# Designing a minibinder against a flavin reductase family protein

The target is a flavin reductase family protein from Pseudonocardiaceae.

Target sequence: MDADTFRHAMAQLAAPLTVLTCYGPSGEPIGLTVNAVCSVSASPPLVAVCLNRSNYSHDMVVAARRVCLHVLEPGQEGLAFHFAKPIDRFAGVSVLHGDAPELGDVRLRILCTPDGVRDGGDHTILLGRVVSVVSPEEGDGGGLVWHRRGPVDARRSA

Starting binder sequence: MELTFEEKYDRLEAIVVEARKSGKDMDAVFDENDELVESILKDLRDNFGPDEEEEFKQVIYILANN

Folding the sequences together gives this model.
Amino acid sequence: MDADTFRHAMAQLAAPLTVLTCYGPSGEPIGLTVNAVCSVSASPPLVAVCLNRSNYSHDMVVAARRVCLHVLEPGQEGLAFHFAKPIDRFAGVSVLHGDAPELGDVRLRILCTPDGVRDGGDHTILLGRVVSVVSPEEGDGGGLVWHRRGPVDARRSA
Amino acid sequence: MELTFEEKYDRLEAIVVEARKSGKDMDAVFDENDELVESILKDLRDNFGPDEEEEFKQVIYILANN
């Protein structure tokens, strides 16, 4: 099977585009678009991410203390396109700095600790142990999906 | 006269962003800009290797099907 036939078929799979971020060994932000993220286990909570071995960020991602997966929603194609570039991925990009760089409002942010690798041919299959998930809700104008712990919701009553 | 890889990439990115704001069909957008897309693919192959070209094609295919 030629590579073009394979890619065309795989694009038919309903996999959302995701941007993976982490910090490199010098504290520099790392980010790249990935399209092969799947659920692996609920107990322990594991995801798998496929990383192209030839990607400039590959070794830094595999060695990172934390990685953050930003599951994109429709309308964020520009963000996915931006992080598919092999160089200068953070030029002109605003980030919030935490355990990993955060790219603002996306459908779902999944914070992981790398927890092993497997051989995936031209890709590395990275297992990520899920530490936390955040789903910024569209309910800012309606109802909240999750309850805030502690003091009342800061957006409405401090 | 000749755009650098960075300039070509930034230009296509701006087109993608504007197309989404305008509600355009992304498949049609890549077709309308096929010369720019092919030029970027060539630069990726020549300067970063065929695996980077293949990854970019995959992203294009996925965006075009959304």
């Amino acid at each position: 099977m030629d590579a073009d036939t394979f890619r065309h078929a795989m694009a038919q799979l309903a996999a959302p585009l995701t941007v993976l971020t982490c910090y490199g060994p010098s504290g520099e932000p790392i980010g790249l678009t990935v399209n092969a993220v799947c659920s692996v286990s609920a107990s322990p909570p594991l995801v798998a991410v496929c990383l192209n071995r030839s990607n400039y960020s590959h070794d830094m991602v595999v060695a990172a203390r934390r990685v953050c997966l930003h599951v994109l929603e429709p309308g964020q194609e520009g963000l996915a396109f931006h992080f598919a570039k092999p160089i200068d991925r953070f030029a002109g990009v605003s980030v919030l700095h935490g355990d990993a760089p955060e790219l603002g409002d996306v459908r779902l942010r999944i914070l992981c600790t790398p927890d092993g690798v497997r051989d995936g041919g031209d890709h590395t299959i990275l297992l990520g142990r899920v530490v936390s998930v955040v789903s910024p809700e569209e309910g800012d104008g309606g109802g909240l999906v999750w309850h805030r712990r502690g003091p009342v919701d800061a957006r409405r009553s401090a | 006269m000749e755009l650098t890889f960075e300039e070509k990439y930034d230009r296509l990115e701006a087109i993608v962003v504007e197309a989404r704001k305008s509600g355009k069909d992304m498949d049609a957008v890549f077709d309308e800009n096929d010369e720019l897309v092919e030029s970027i693919l060539k630069d990726l192959r020549d300067n970063f290797g065929p695996d980077e070209e293949e990854e970019f094609k995959q992203v294009i295919y996925i965006l075009a099907n959304n």

None of these binders has been made or tested, so every structure and every effect on binding is a prediction.

## Around the target's Phe81, Arg7 and Pro86

Does Val16 to Ile, in the binder's first helix, hurt or help binding?

Prediction: it helps. Both side chains rest against the target's Glu77 and Phe81, and the extra carbon of Ile probably fills that space better. The binder's Ile60 also reaches Phe81, although its Asp10 loses a salt bridge to the target's Lys85. This variant becomes the running best.

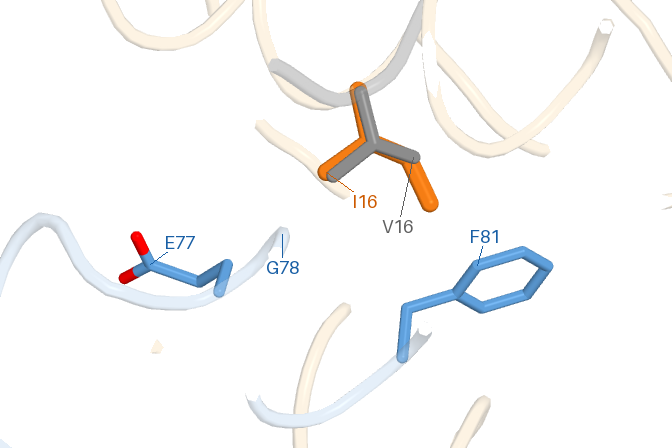
Val16 to Ile near Glu77, Gly78 and Phe81, with the old side chain gray, the new one orange and the target's residues blue. Dashes in these pictures mark polar contacts in a single prediction; some don't hold up in repeat predictions, and the text doesn't count them.

Does Gln58 to Glu, in the binder's third helix, do anything to binding at all?

Prediction: not really. Glu lies against the target's Arg7, as Gln does, and adds a hydrogen bond to the target's Asn35. The new charge forms no salt bridge with the arginine, and the running best keeps Gln58.

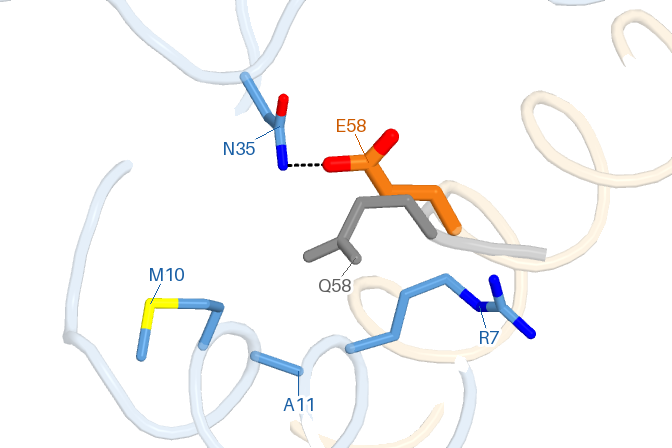
Gln58 to Glu beside the target's Arg7, Ala11 and Asn35.

Do Phe48 to Tyr and Asp51 to Gly, just before and at the start of the third helix, improve complementarity with the target?

Prediction: yes, binding improves. Tyr48 preserves the aromatic contact with the target's Pro86 and Ile87. Asp51 makes a backbone hydrogen bond to the target's Asn52 and touches Ser54, whereas Gly only grazes them. The binder's Asp10 regains its salt bridge. Neither mutation can be credited alone, and both are carried forward.

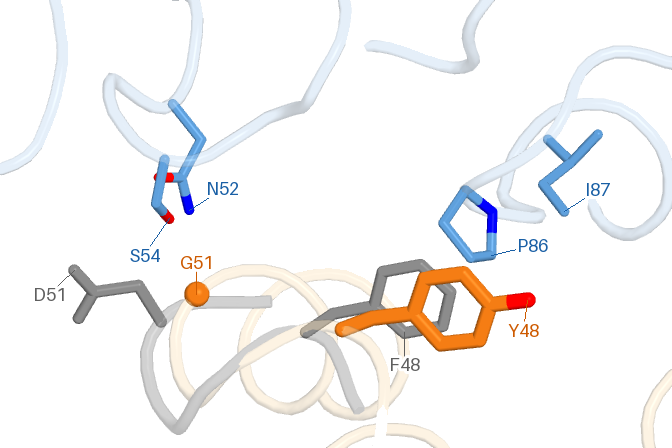
Phe48 to Tyr and Asp51 to Gly, with the target's Asn52, Ser54, Pro86 and Ile87.

Do Leu12 to Ala, Leu44 to Ala and Tyr61 to Arg, one in each binder helix, hurt or help?

Prediction: they hurt. Ala12 still touches the target's Phe81, but Ala44 loses leucine's hold on Pro86. Arg61 gains a salt bridge to the target's Asp4 while placing a positive charge beside its Arg7. Lost nonpolar surface and charge repulsion are both plausible causes, and all three mutations are dropped.

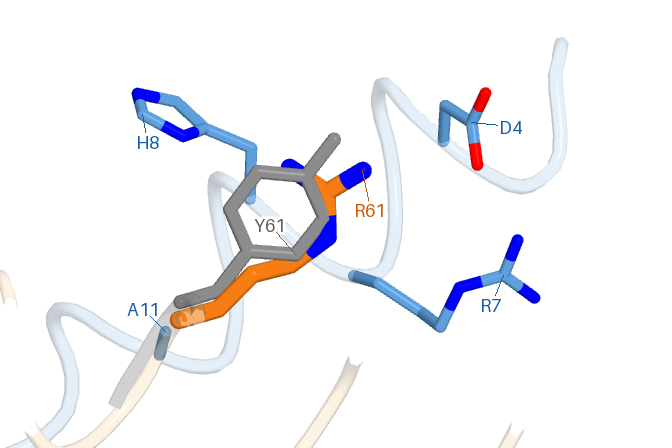
Tyr61 to Arg near the target's Asp4, Arg7 and Ala11.

Do Asp10 to Ser, Leu44 to Arg and Leu63 to Thr, again one per helix, do anything to binding?

Prediction: yes, they weaken it greatly, and the binder has no reliable placement on the target. In the running best, which stands, Asp10 pairs with the target's Lys85, Leu44 covers Pro86, and Leu63 meets Leu17, Glu77 and Phe81. Removing a charge partner and making two nonpolar contacts polar may be too much at once.

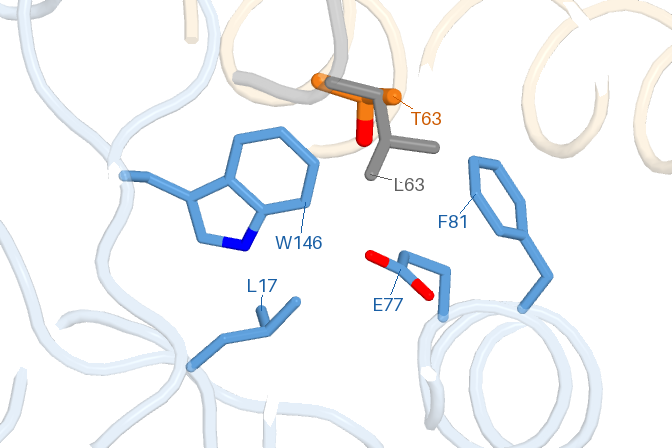
Leu63 to Thr, with the target's Leu17, Glu77 and Phe81.

Does Leu12 to Met, in the first helix, improve the fit at the interface?

Prediction: yes, binding improves, even though the binder's Asp10 loses its salt bridge again. Leu and Met both lean on the target's Phe81. The unbranched, flexible methionine may settle more comfortably against the ring, and sulfur often interacts well with aromatics. Met12 joins the running best.

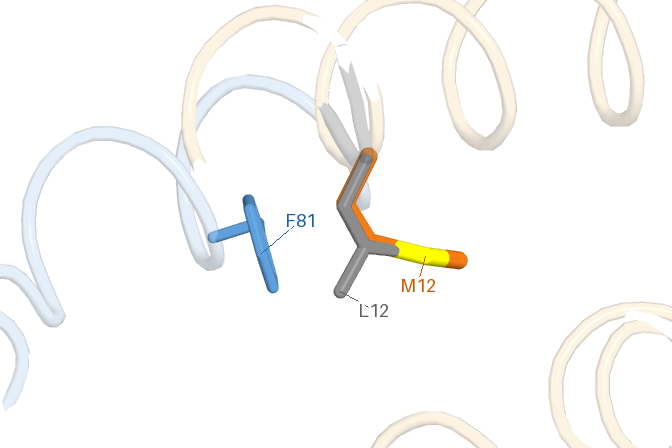
Leu12 to Met beside the target's Phe81.

Do Tyr9 to Phe in the first helix, and Gly51 to Glu and Glu55 to Tyr in the third, hurt or help?

Prediction: they hurt. Phe9 stays against the target's Phe81 and Lys85 but lacks the hydroxyl that bonds to their backbone. Glu51 touches the target's Ser54. Tyr55 trades contacts with the target's Asn52 and Asn55 for Thr33 and Ala84, including a hydrogen bond to the Thr33 backbone. The cost cannot be pinned on one mutation, and none is kept.

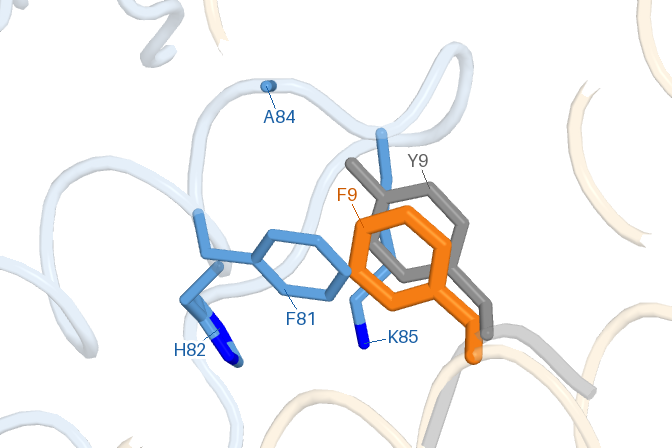
Tyr9 to Phe, with the target's Phe81, His82, Ala84 and Lys85.

## The target's Asn55 loop and Glu77 patch

Do Glu52 to Val and Gln58 to Glu, both in the third helix, change binding at all?

Prediction: not really. Val52 gives up a hydrogen bond to the backbone of the target's Tyr56 but lies against that residue and still touches Pro86. Position 58 exchanges its contacts with the target's Arg7, which by now include a backbone hydrogen bond, for a bond to Asn55. Gains and losses may cancel, and the running best is unchanged.

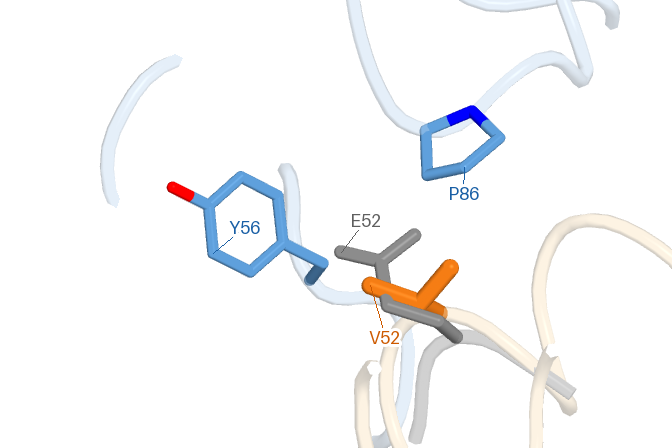
Glu52 to Val near the target's Tyr56 and Pro86, with the old binder laid onto the new pose.

Do Arg20 to Val, Met26 to Leu and Glu52 to Asp, spread over the three helices, improve complementarity?

Prediction: yes, binding improves. Val20 stays against the target's Gly75 and Glu77 without arginine's salt bridge, and Leu26 takes over methionine's contact with Glu77. Asp52 retains the contacts with the target's Tyr56 backbone and Pro86 and adds a hydrogen bond to Asn55. The lost salt bridge seems dispensable in this combination, and all three enter the running best.

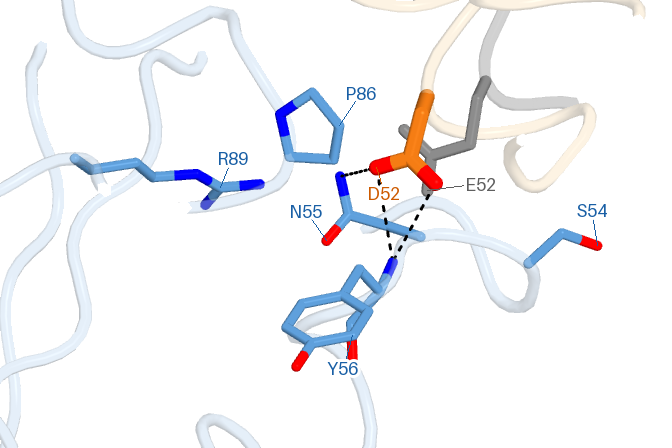
Glu52 to Asp, with the target's Asn55, Tyr56 and Pro86.

Does pairing Ile16 to Phe with the reversal Asp52 to Glu hurt or help?

Prediction: it hurts. Phe16 adds the target's Gly78 to its contacts, but the binder's Leu26 leaves Glu77 and its Ile60 leaves Phe81, perhaps crowded out by the ring. Glu52 still touches the target's Asn55 but no longer hydrogen bonds to it. Either could matter, so Ile16 and Asp52 both stay.

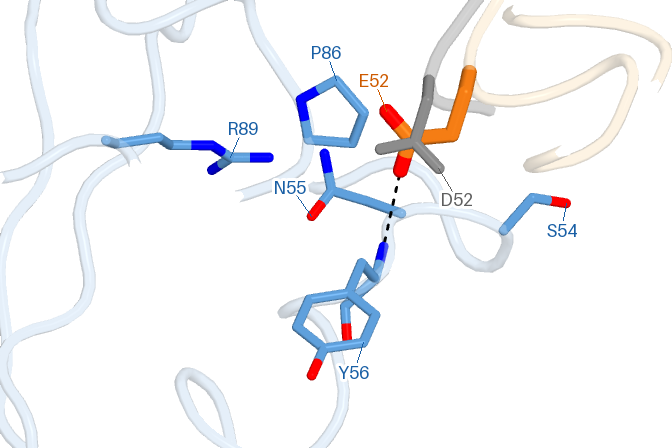
Asp52 to Glu, with the target's Asn55, Tyr56 and Pro86.

Does Leu63 to Trp, near the end of the third helix, do anything to binding?

Prediction: yes, it weakens it severely, and no dependable arrangement of the complex emerges. Leu63 sits against the target's Leu17 and Glu77, where the much larger indole probably has no room. With the earlier variant containing Thr63, this suggests a site that needs a nonpolar side chain of about leucine's size. Leu63 stays.

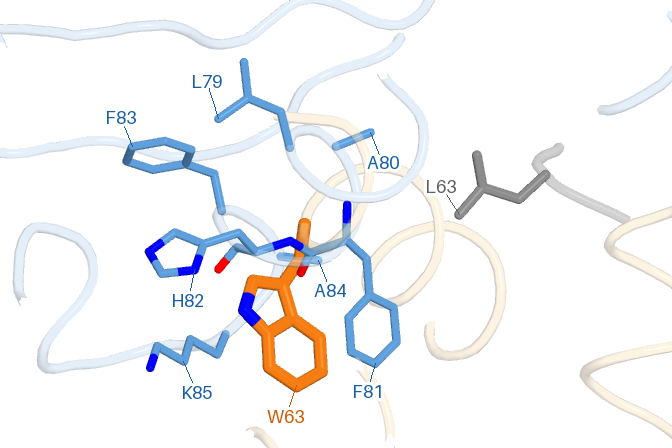
Leu63 to Trp near the target's Ala80, Phe81 and Ala84, with the variant laid onto the earlier design's pose.

Do Glu55 to Asp and Tyr61 to Ala, both in the third helix, improve the fit?

Prediction: yes, binding improves. Glu55 bonds to the target's Asn55 and the backbone of Asn52, and the shorter Asp also bonds to both residues, perhaps with less flexibility to lose. Ala61 still touches the target's Arg7, so a ring seems unnecessary there. The binder's Asp10 also finds a salt bridge with the target's Arg89. The pair is carried forward, its separate contributions unknown.

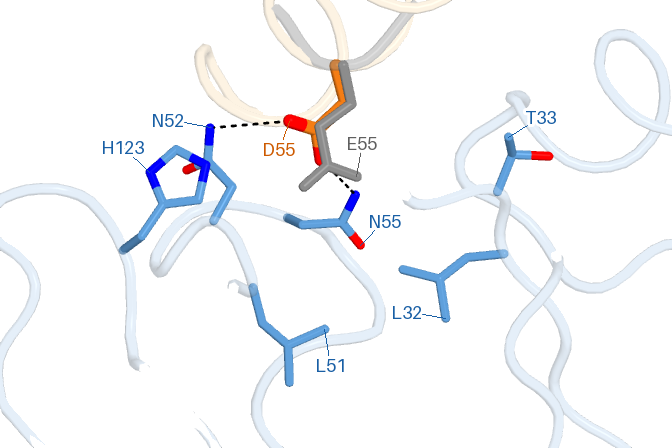
Glu55 to Asp among the target's Thr33, Asn52, Asn55 and His123.

Do Leu44 to Lys in the second helix and Asp55 to Tyr in the third hurt or help?

Prediction: they hurt badly, leaving the binder's position uncertain. Lys puts a charge where leucine covers the target's Pro86, and Tyr replaces the compact carboxylate bonded to its Asn52 and Asn55. Both positions have figured in earlier setbacks, though never alone. The running best stands.

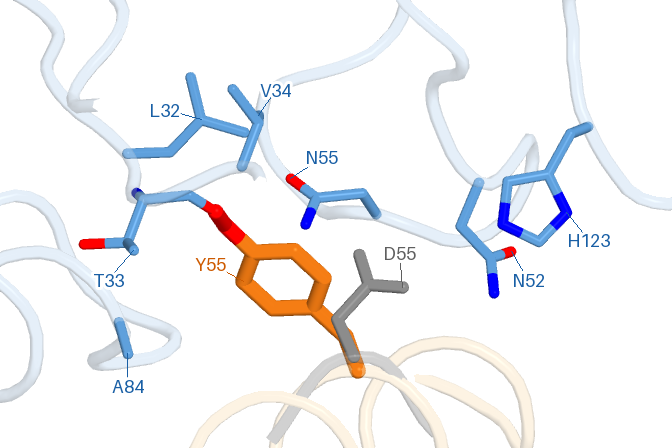
Asp55 to Tyr, with the target's Thr33, Asn52, Asn55 and Ala84.

## Along the target helices bearing Arg7 and Phe81

Does Ala61 to Ser, in the third helix, affect binding at all?

Prediction: not really. Both small side chains touch the target's Arg7, and the added hydroxyl finds no hydrogen bond to the target. The running best keeps Ala61.

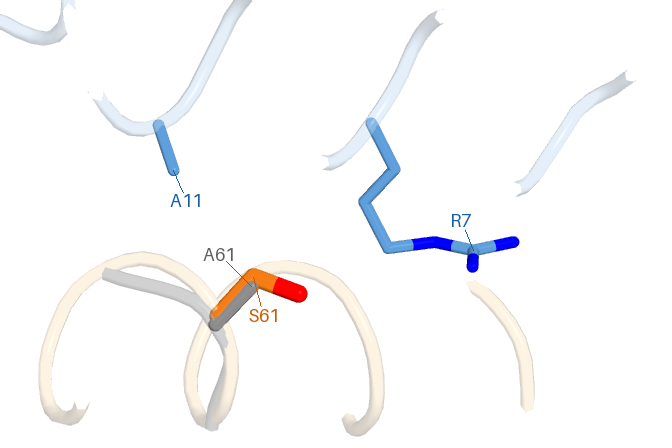
Ala61 to Ser beside the target's Arg7 and Ala11.

Does Met12 to Tyr, in the first helix, improve complementarity?

Prediction: no, binding becomes far worse. Tyr still touches the target's Phe81, and the only contact lost is between the binder's Asp55 and the target's Asn52. That hardly explains so large a drop, though a rigid ring may fit poorly where Leu and Met are accommodated. Met12 stays.

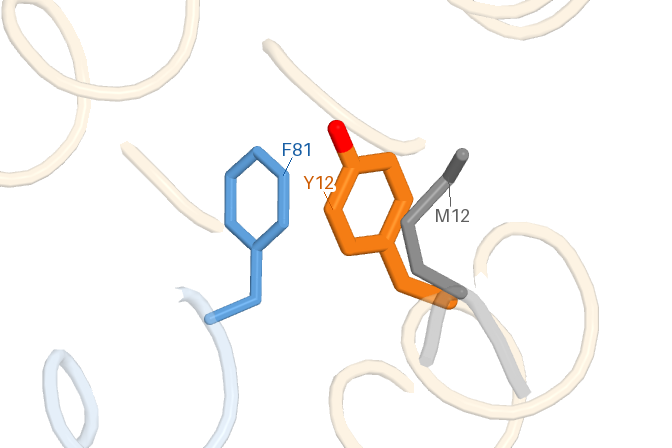
Met12 to Tyr beside the target's Phe81.

Does Tyr9 to Asp, also in the first helix, hurt or help?

Prediction: neither. Asp loses tyrosine's hydrogen bonds to the backbone of the target's Phe81 and Lys85, along with its packing against Phe81 and His82. In exchange it forms a salt bridge with Lys85 and touches Ile87, while the binder's Leu44 and Phe56 also reach Lys85. The old hydrogen bonds therefore seem replaceable, but Tyr9 is retained.

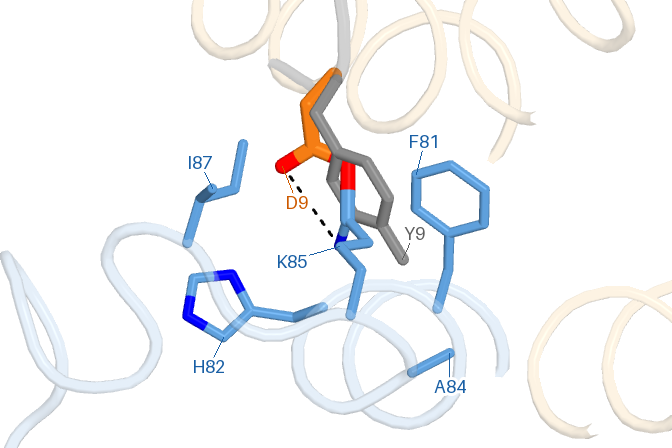
Tyr9 to Asp, with the target's Phe81, His82, Lys85 and Ile87.

Do Glu13 to Val in the first helix and Ile62 to Lys in the third do anything to binding?

Prediction: yes, they weaken it sharply. Val13 still touches the target's Phe81 but loses His82, hydrogen bond included, and the binder's Met12 slips off Phe81. Ile62 nestles among the target's Ala11, Leu17 and Asn35. Lys leaves Ala11 and bonds to the backbone of Ala15 and Asn35, which may not repay moving a charge into a largely nonpolar spot. Neither mutation is kept.

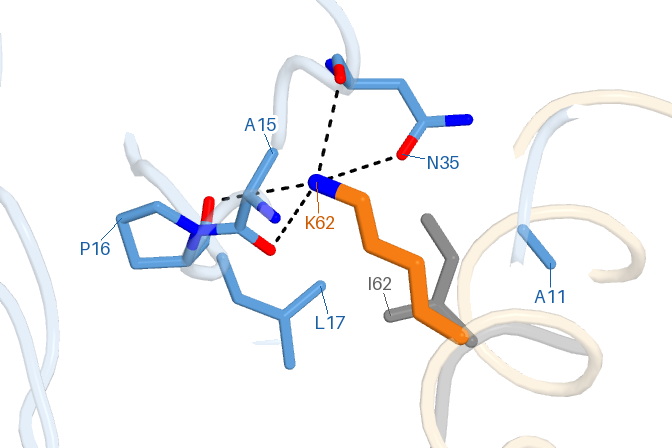
Ile62 to Lys among the target's Ala11, Ala15, Leu17 and Asn35.

Do Val17 to Ala in the first helix and Asn65 to Ser near the binder's end improve the fit?

Prediction: no, binding worsens. Val17 only brushes the target's Gly78, and Ala makes no lasting contact. Ser65 preserves the hydrogen bond to the backbone of the target's Ala11 but loses asparagine's packing against Ala11 and Gln12. These small losses may add up, and the running best remains.

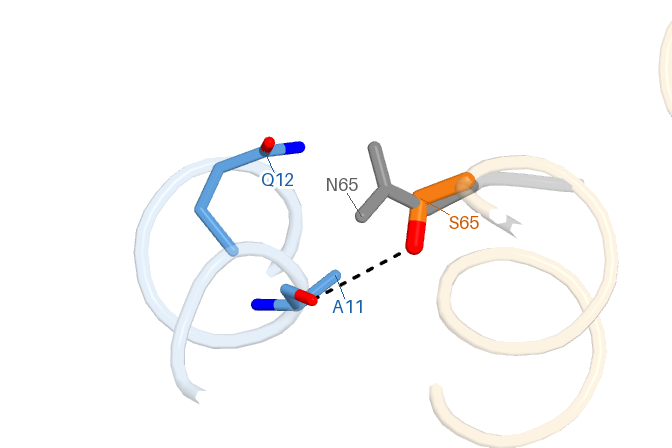
Asn65 to Ser beside the target's Ala11 and Gln12.

## What the target wants from a binder

The best design overall is the variant that introduces Glu55 to Asp and Tyr61 to Ala. It also carries Leu12 to Met, Val16 to Ile, Arg20 to Val, Met26 to Leu, Phe48 to Tyr, Asp51 to Gly and Glu52 to Asp. Its modelled interface is confident, and it is predicted to bind far better than the starting design.

Final binder sequence: MELTFEEKYDRMEAIIVEAVKSGKDLDAVFDENDELVESILKDLRDNYGPGDEEDFKQVIAILANN

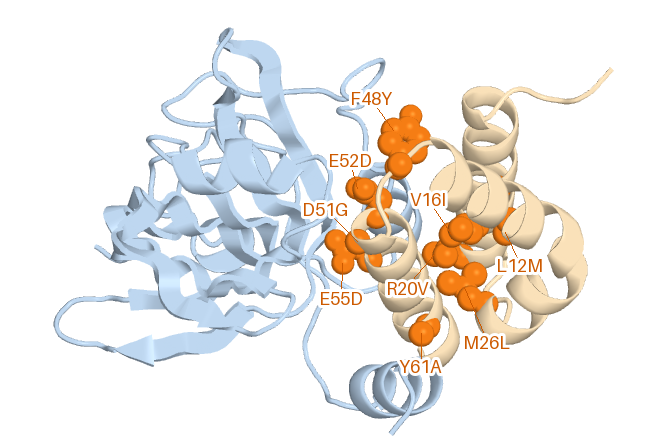
The final complex, with the target pale blue, the binder pale orange and the side chains that differ from the start as orange spheres.

The predictions favor medium-sized nonpolar side chains around the target's Phe81, Glu77 and Leu17. The binder's Met12 and Ile16 each bring a predicted gain on their own, and its Leu63 does not tolerate Trp. Its Phe56 and Ile60 complete the cover over Phe81.

With less certainty, since the evidence comes from combined mutations, they favor Leu44 and Tyr48 over the target's Pro86, Ile62 against its Leu17, and Glu13 bonded to its His82. The polar target loop holding Asn52, Asn55 and Tyr56 appears to suit short hydrogen-bonding side chains, here the binder's Asp52 and Asp55. Binder positions 9, 58 and 61 allow some latitude.

The predictions disfavor bulky rings at binder positions 12 and 63, and possibly at 16 and 55, as well as charged or much smaller replacements for its contacting leucines and Ile62. An extra salt bridge or hydrogen bond does not by itself promise stronger predicted binding, and side-chain size and fit seem to be the better guide.